# Side-chain substitutions in a nanobody designed against an AraC/XylS-type protein

A surface that mixes charged and nonpolar side chains poses a double problem: a binder must cover the nonpolar groups without stranding charges away from water. The site considered here, on an HTH AraC/XylS-type domain-containing protein from Bacteroidota, presented such a mixture across its helices and loops. All structures and binding outcomes described below were computed, and none was measured.

Target sequence: MTYYQHIVLNLHRRLYPNEDIRARIIQAKRYIDRHYYLALSLDKMASEVFLSKFHFIRIYRKYYGKTPYAYLKEVRLARAKELLRSGMPIKDVCYAVGFDSIPSFTRLYKEWTGTSPGKQMSNSG

Starting nanobody sequence: QVQLQESGGGLVQAGGSLRLSCAASGSILEFYLVGWYRQAPGKQREFVAISFGGYISYAGSVKGRFTISRDNAKNTVYLQMNSLEPEDTAVYYCNVLDPERLYWGQGTQVTVSA

Backbone model:
Amino acid sequence: MTYYQHIVLNLHRRLYPNEDIRARIIQAKRYIDRHYYLALSLDKMASEVFLSKFHFIRIYRKYYGKTPYAYLKEVRLARAKELLRSGMPIKDVCYAVGFDSIPSFTRLYKEWTGTSPGKQMSNSG
Amino acid sequence: QVQLQESGGGLVQAGGSLRLSCAASGSILEFYLVGWYRQAPGKQREFVAISFGGYISYAGSVKGRFTISRDNAKNTVYLQMNSLEPEDTAVYYCNVLDPERLYWGQGTQVTVSA
Repeated sequence: MTYYQHIVLNLHRRLYPNEDIRARIIQAKRYIDRHYYLALSLDKMASEVFLSKFHFIRIYRKYYGKTPYAYLKEVRLARAKELLRSGMPIKDVCYAVGFDSIPSFTRLYKEWTGTSPGKQMSNSG
Repeated sequence: QVQLQESGGGLVQAGGSLRLSCAASGSILEFYLVGWYRQAPGKQREFVAISFGGYISYAGSVKGRFTISRDNAKNTVYLQMNSLEPEDTAVYYCNVLDPERLYWGQGTQVTVSA
């Protein structure tokens, strides 16, 4: 193996992990964006991008500034806002975006937006 | 970007039936939320029906009379409306929520005469 072949192999190792990690983290965000309505676990999200759970959380937070679960909640609440503004009943919105408890959804929605789901519907239009 | 177009509205006598269609310019996948809404003159838009995955829900005023369905091969959503009443008179809108955006159709008029 020539000196230049050795240099190229070392560069490949450095470039491959970075490109692979970036692609996986982009895929992880897309996966959450497309599957937020399901009962998602961190194990399932990590397995979809071929990472261990703890490696996934650490790298996701490094690249996006928040945990995968925090992002999932934000996606669900943002979609809930759109559906409430469209006139969908609170019960149906809660389940449509992947929450399984109306009281918990109501609390989280108000914490995130400053407005209760009921008031959000009244302000629609 | 998905475009939605409703059709199948018209004038019908009370007790009659209509089938509304909502054709999408792109694919409607099973997990996309599809819905029907209506707006009568001078009133706020109200919920009629939704479907996503295996979940279906109807407004109380239409439950048992209206049926939402979809045909993935045609990228089309349907609303079968039976036992129509004058109070069902409205412009009917479909919507679709994909993972990123909520899209609305332009509406189709349904008029139910006594």

Residues were numbered sequentially along each chain, without an antibody numbering scheme. In the starting model, all three complementarity-determining regions (CDRs) touched the target, while framework residues met its Ser86, Gly87 and Pro89. Each substitution was made in the running best, initially this starting nanobody.

## Arg101Asn

Benchmarked against the running best, the Arg101Asn variant ranked lower for predicted binding. This CDR3 arginine had only grazed target Glu82, and the asparagine variant could not be placed reliably on the target. The positive charge may have mattered at a distance, but so faint a contact did not explain the loss.

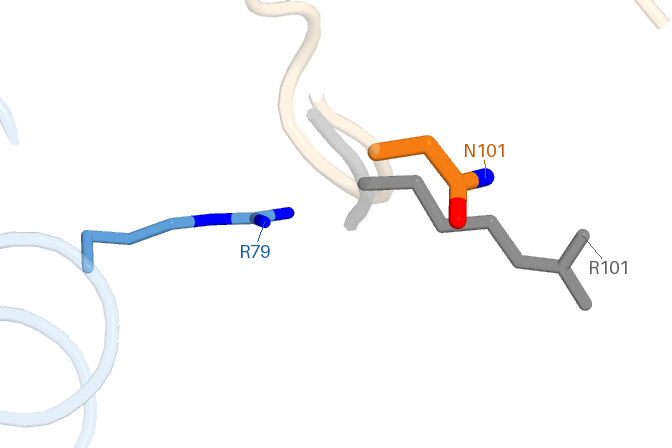
Arg101Asn near target Arg79, with the old side chain in gray, the new one in orange and the target in blue. Throughout, dashed lines are the polar contacts of just the one model drawn; the text counts only contacts that most of the models share.

## Ile50Thr

Given Ile50Thr, the variant was expected to far surpass the running best in binding the target. In CDR2, isoleucine had rested against target Met88 and Asp92; threonine retained the Met88 contact. Elsewhere, binder Glu100 gained a salt bridge to target Arg34 and a backbone hydrogen bond to Arg79. A smaller, more polar residue plausibly suited the neighbouring aspartate while keeping a methyl group for the methionine. The substitution was carried forward.

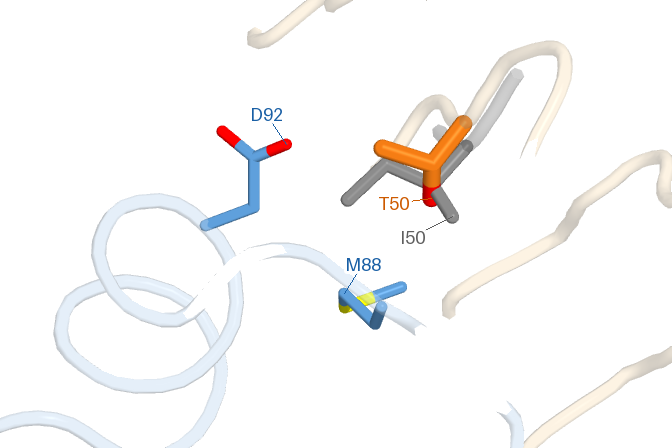
Ile50Thr beside target Met88 and Asp92.

## Ser57His

When Ser57His was introduced, the modelled complex was weaker. Histidine preserved this CDR2 position's hydrogen bond to target Asp92 and also pressed against that residue. Despite some new packing elsewhere, binder Tyr55 lost its own bond to Asp92, Phe52 left target Tyr95, and Leu33 left target Met88. The ring probably crowded an arrangement that serine had left undisturbed.

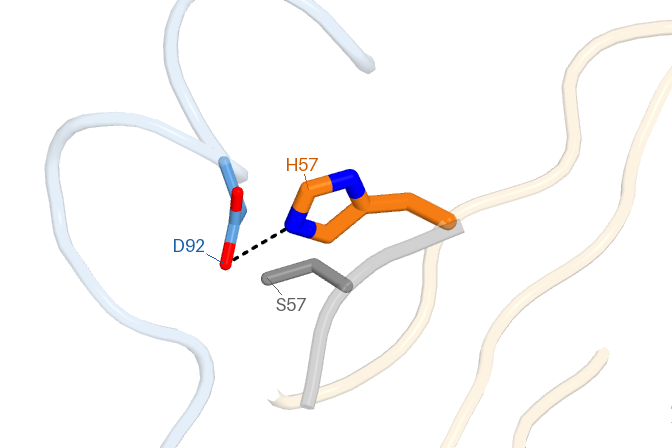
Ser57His beside target Asp92.

## Thr50Tyr

Benchmarked against the running best, the Thr50Tyr variant ranked much lower for predicted binding. Threonine had sat against target Met88, whereas tyrosine yielded no dependable binding geometry. Since both residues carry a hydroxyl, the likelier difficulty was the bulk of the ring.

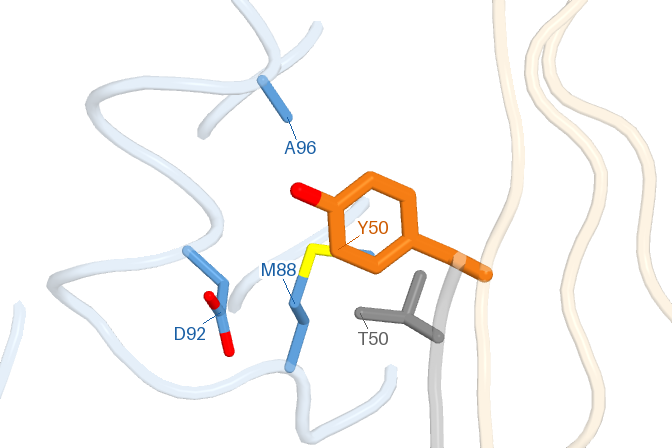
Thr50Tyr with target Met88, Asp92 and Ala96.

## Phe52Met

Given Phe52Met, the variant was expected roughly to equal the running best in binding the target. The CDR2 phenylalanine had covered target Tyr95 and Ala96; methionine lay against target Tyr36 and Tyr37 instead. Binder Tyr55 picked up Ala96 and other packing appeared, while Glu100 lost its bonds to target Arg34 and Arg79. A flexible nonpolar chain apparently found compensating contacts, but phenylalanine was retained.

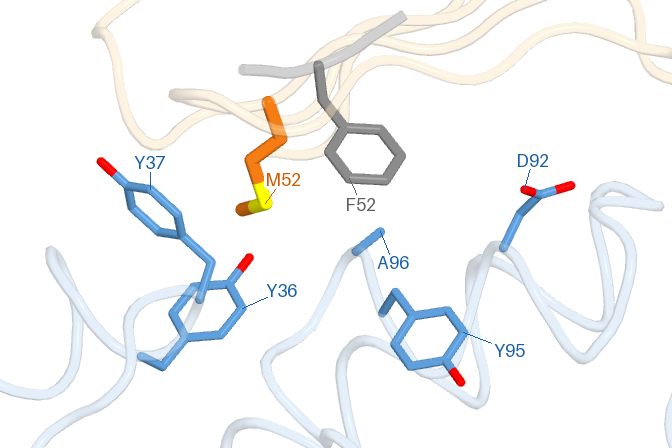
Phe52Met among target Tyr36, Tyr37, Asp92, Tyr95 and Ala96.

## Thr50Lys

When Thr50Lys was introduced, the predicted complex was much weaker, and its arrangement was uncertain. Lysine might in principle have paired with target Asp92, but it put a long, charged chain where threonine had touched Met88. Together with the isoleucine and tyrosine results, this suggested that position 50 needed a compact side chain.

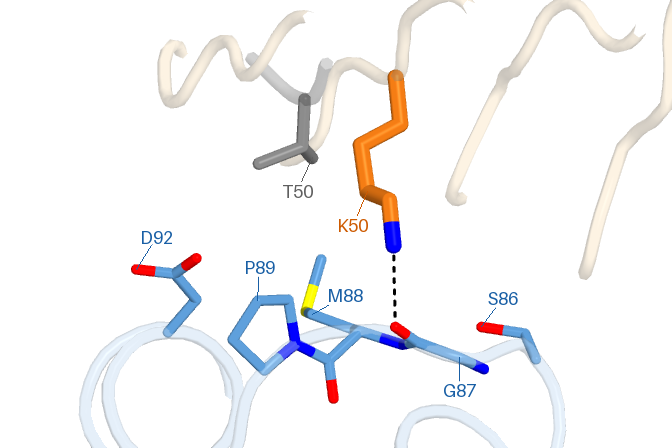
Thr50Lys with target Ser86, Gly87, Met88, Pro89 and Asp92.

## Glu100Asp

Benchmarked against the running best, the Glu100Asp variant ranked about equally for predicted binding. Both CDR3 acids formed a salt bridge to target Arg34 and a backbone hydrogen bond to Arg79. The loop seemed able to deliver a carboxylate from either chain length, and glutamate stayed.

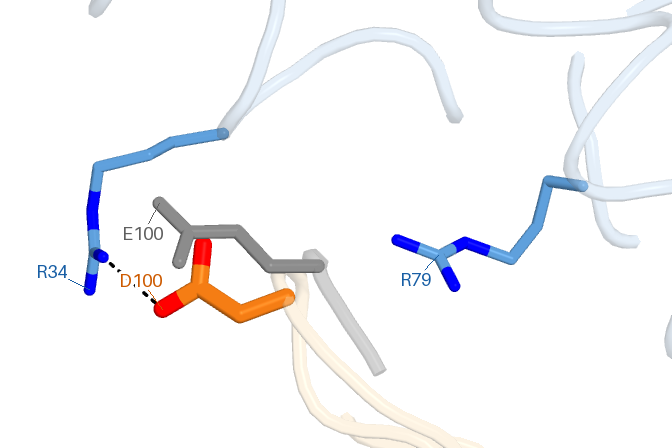
Glu100Asp beside target Arg34 and Arg79.

## Leu97Phe

Given Leu97Phe, the variant was expected to surpass the running best in binding the target. Leucine in CDR3 had touched target Leu83; phenylalanine kept that contact and reached Arg79 as well. Binder Leu33, Phe52 and Pro99 gained packing against target Ala96, Met88 and Tyr36, respectively, although binder Tyr37 lost target Ser86 and Pro99 left Arg34. The broad ring probably filled this part of the helix surface better, as an aromatic face suits both leucine and arginine. The variant became the running best.

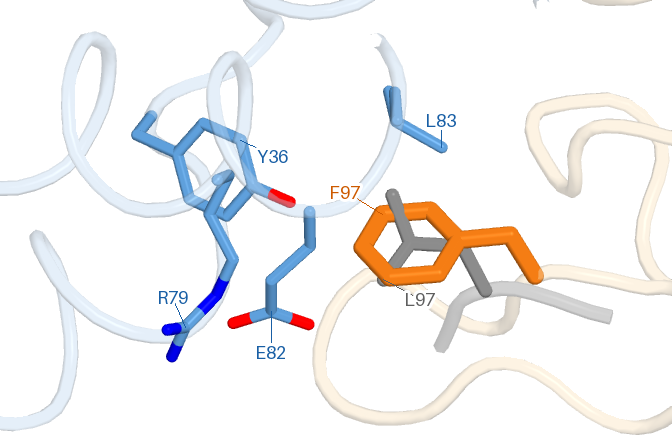
Leu97Phe with target Tyr36, Arg79, Glu82 and Leu83.

## Tyr55Phe

When Tyr55Phe was introduced, the computed complex was far weaker. The CDR2 tyrosine had hydrogen-bonded to target Asp92 while lying against Asp92 and Tyr95; with phenylalanine, no trustworthy placement emerged. Because only the hydroxyl was removed, its bond to the carboxylate was probably an important anchor.

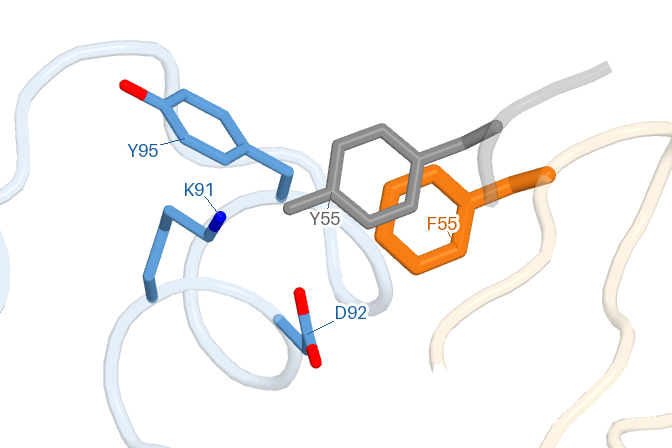
Tyr55Phe near target Lys91, Asp92 and Tyr95.

## Phe52His

Benchmarked against the running best, the Phe52His variant ranked far lower for predicted binding. Phenylalanine by then spanned target Met88, Tyr95 and Ala96, whereas histidine touched target Tyr37 and Ala96. Binder Leu33 also lost Ala96, and Glu100 lost its salt bridge to target Arg34. Since methionine had been tolerated, nonpolar character appeared to matter more here than a ring.

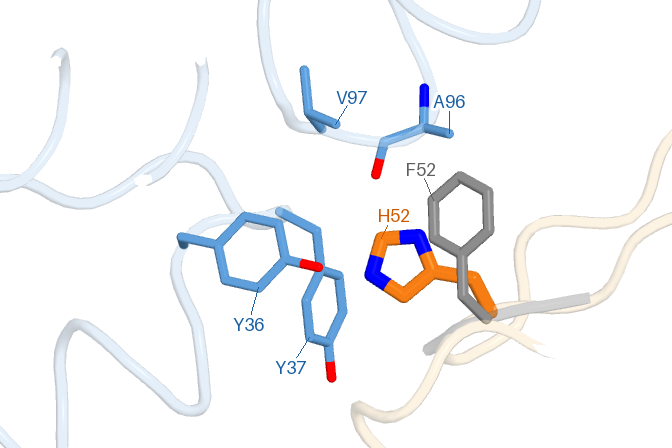
Phe52His with target Tyr36, Tyr37, Ala96 and Val97, the old binder being laid onto the new pose.

## Leu33Phe

Given Leu33Phe, the variant was expected to bind the target about as well as the running best. Both CDR1 side chains contacted target Leu83, Met88 and Ala96. Binder Tyr32 engaged target Tyr37 and the Ala96 backbone, and Pro99 regained Arg34, but binder Phe31 left target Tyr37 and Phe97 left Leu83. The larger residue seemed merely to redistribute contacts, and leucine was kept.

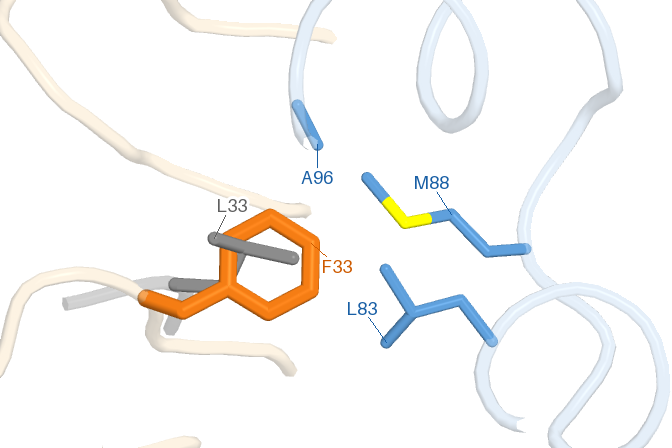
Leu33Phe against target Leu83, Met88 and Ala96.

## Phe52Lys

When Phe52Lys was introduced, the modelled complex was much weaker. Lysine still touched target Tyr95 and hydrogen-bonded to the Ala96 backbone, but both it and binder Thr50 lost contact with target Met88. The new bond presumably could not repay the cost of placing a charge on this nonpolar patch, consistent with the histidine and methionine results.

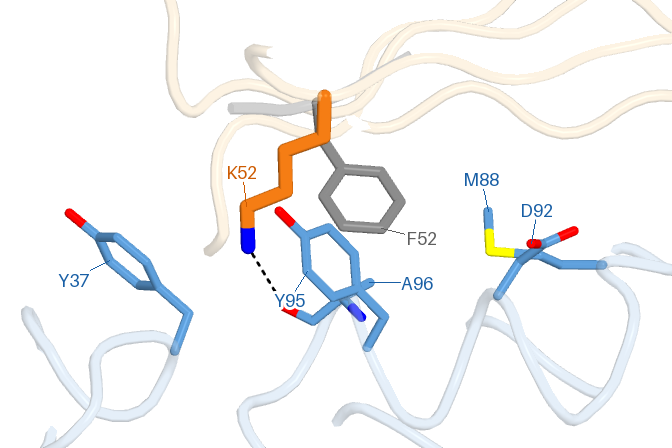
Phe52Lys among target Tyr37, Met88, Asp92, Tyr95 and Ala96.

## Pro99Gly

Benchmarked against the running best, the Pro99Gly variant ranked about level for predicted binding. Glycine kept this CDR3 position's backbone hydrogen bonds to target Tyr36 and Arg79, but gave up the ring's packing against target Tyr36 and Tyr37. Binder Glu100 also lost its salt bridge to target Arg34. The backbone therefore seemed to be the main contributor at position 99, which remained proline.

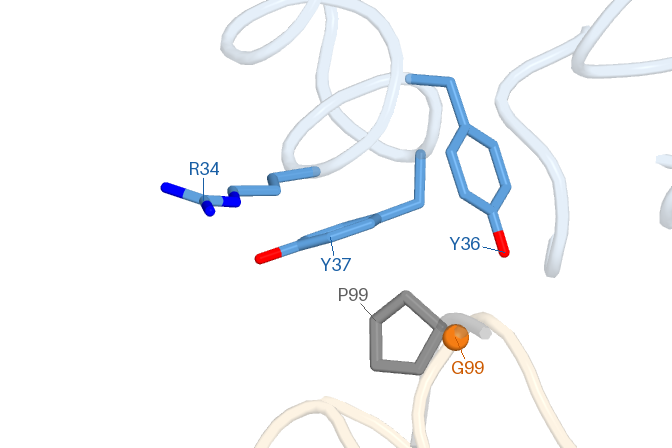
Pro99Gly near target Arg34, Tyr36 and Tyr37.

## Phe31Ile

Given Phe31Ile, the variant was expected to bind the target more tightly than the running best. The CDR1 phenylalanine had leaned on target Tyr37, whereas isoleucine made no lasting contact. Instead, binder Glu30 hydrogen-bonded to that tyrosine, and binder Tyr32 settled against it while bonding to the target's Ala96 backbone; Leu33 lost its Ala96 contact. The benefit was probably indirect, with removal of the ring letting neighbouring residues engage. The substitution was carried forward.

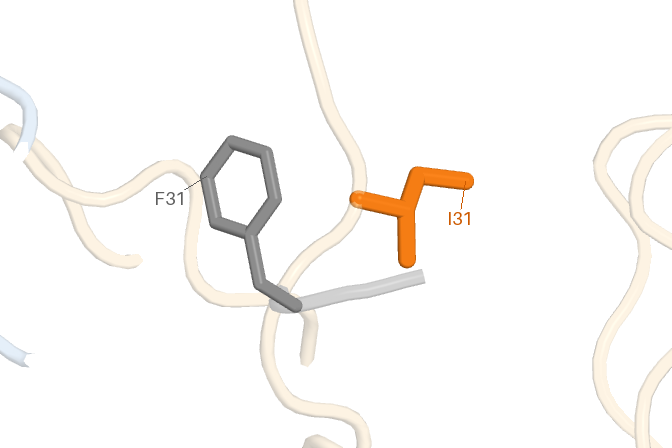
Phe31Ile, with the old binder laid onto the new pose and no target residue close enough to be drawn.

## Leu33Trp

When Leu33Trp was introduced, the predicted complex was weaker. Leucine had contacted target Leu83 and Met88; tryptophan instead lay against target Tyr36, Tyr37 and Ala96, hydrogen-bonding to the Ala96 backbone. The hydrogen bonds from binder Glu30 and Tyr32 disappeared, as did the contact of Phe52 with target Met88. The indole was probably too large for the space that had accommodated leucine and phenylalanine.

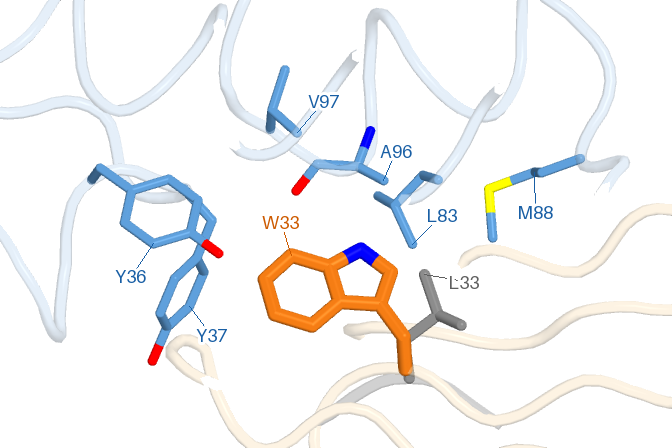
Leu33Trp among target Tyr36, Tyr37, Leu83, Met88, Ala96 and Val97.

## Leu29Glu

Benchmarked against the running best, the Leu29Glu variant ranked about equally for predicted binding. This CDR1 leucine had only brushed target Arg34, and glutamate formed a salt bridge with it. Other binder acids already served that arginine, so an additional partner may have had little to offer. Leucine was retained.

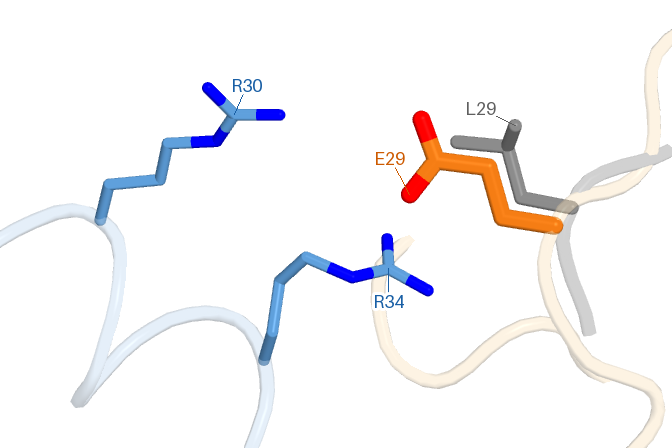
Leu29Glu near target Arg30 and Arg34.

## What the target wants from a binder

The best design overall combined Ile50Thr, Leu97Phe and Phe31Ile. It ranked far above the starting nanobody for predicted binding, and its interface was modelled with confidence.

Final nanobody sequence: QVQLQESGGGLVQAGGSLRLSCAASGSILEIYLVGWYRQAPGKQREFVATSFGGYISYAGSVKGRFTISRDNAKNTVYLQMNSLEPEDTAVYYCNVFDPERLYWGQGTQVTVSA

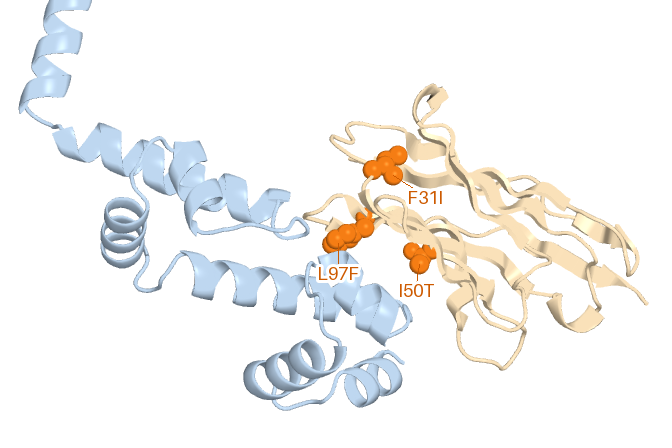
The whole final complex, with the target in pale blue, the binder in pale orange and the side chains that differ from the start as orange spheres.

The predictions favored closely fitted nonpolar cover over target Leu83, Met88, Tyr95 and Ala96. On the binder, this meant leucine or phenylalanine at position 33, phenylalanine or methionine at 52, and phenylalanine at 97, where the ring also reached target Arg79. Around target Asp92 they favored hydroxyl-bearing residues: a compact threonine at binder position 50, with Tyr55 and Ser57 supplying hydrogen bonds.

Target Arg34 was met by binder Glu30, Asp98 and Glu100, although the last also lay near the like charge of target Asp33. Isoleucine at binder position 31 was preferred, apparently leaving target Tyr37 to Glu30 and Tyr32, and the backbone at 99 bonded to target Tyr36 and Arg79. Framework residues Tyr37, Arg45, Phe47 and Trp104 covered the target from Ser86 to Pro89, but were never varied.

The predictions disfavored bulky or long side chains at binder position 50, polar or charged ones at 52, tryptophan at 33, histidine at 57, asparagine in place of Arg101, and loss of the Tyr55 hydroxyl. Overall, they favored side chains that fitted their own patch while leaving their neighbours free to engage the target.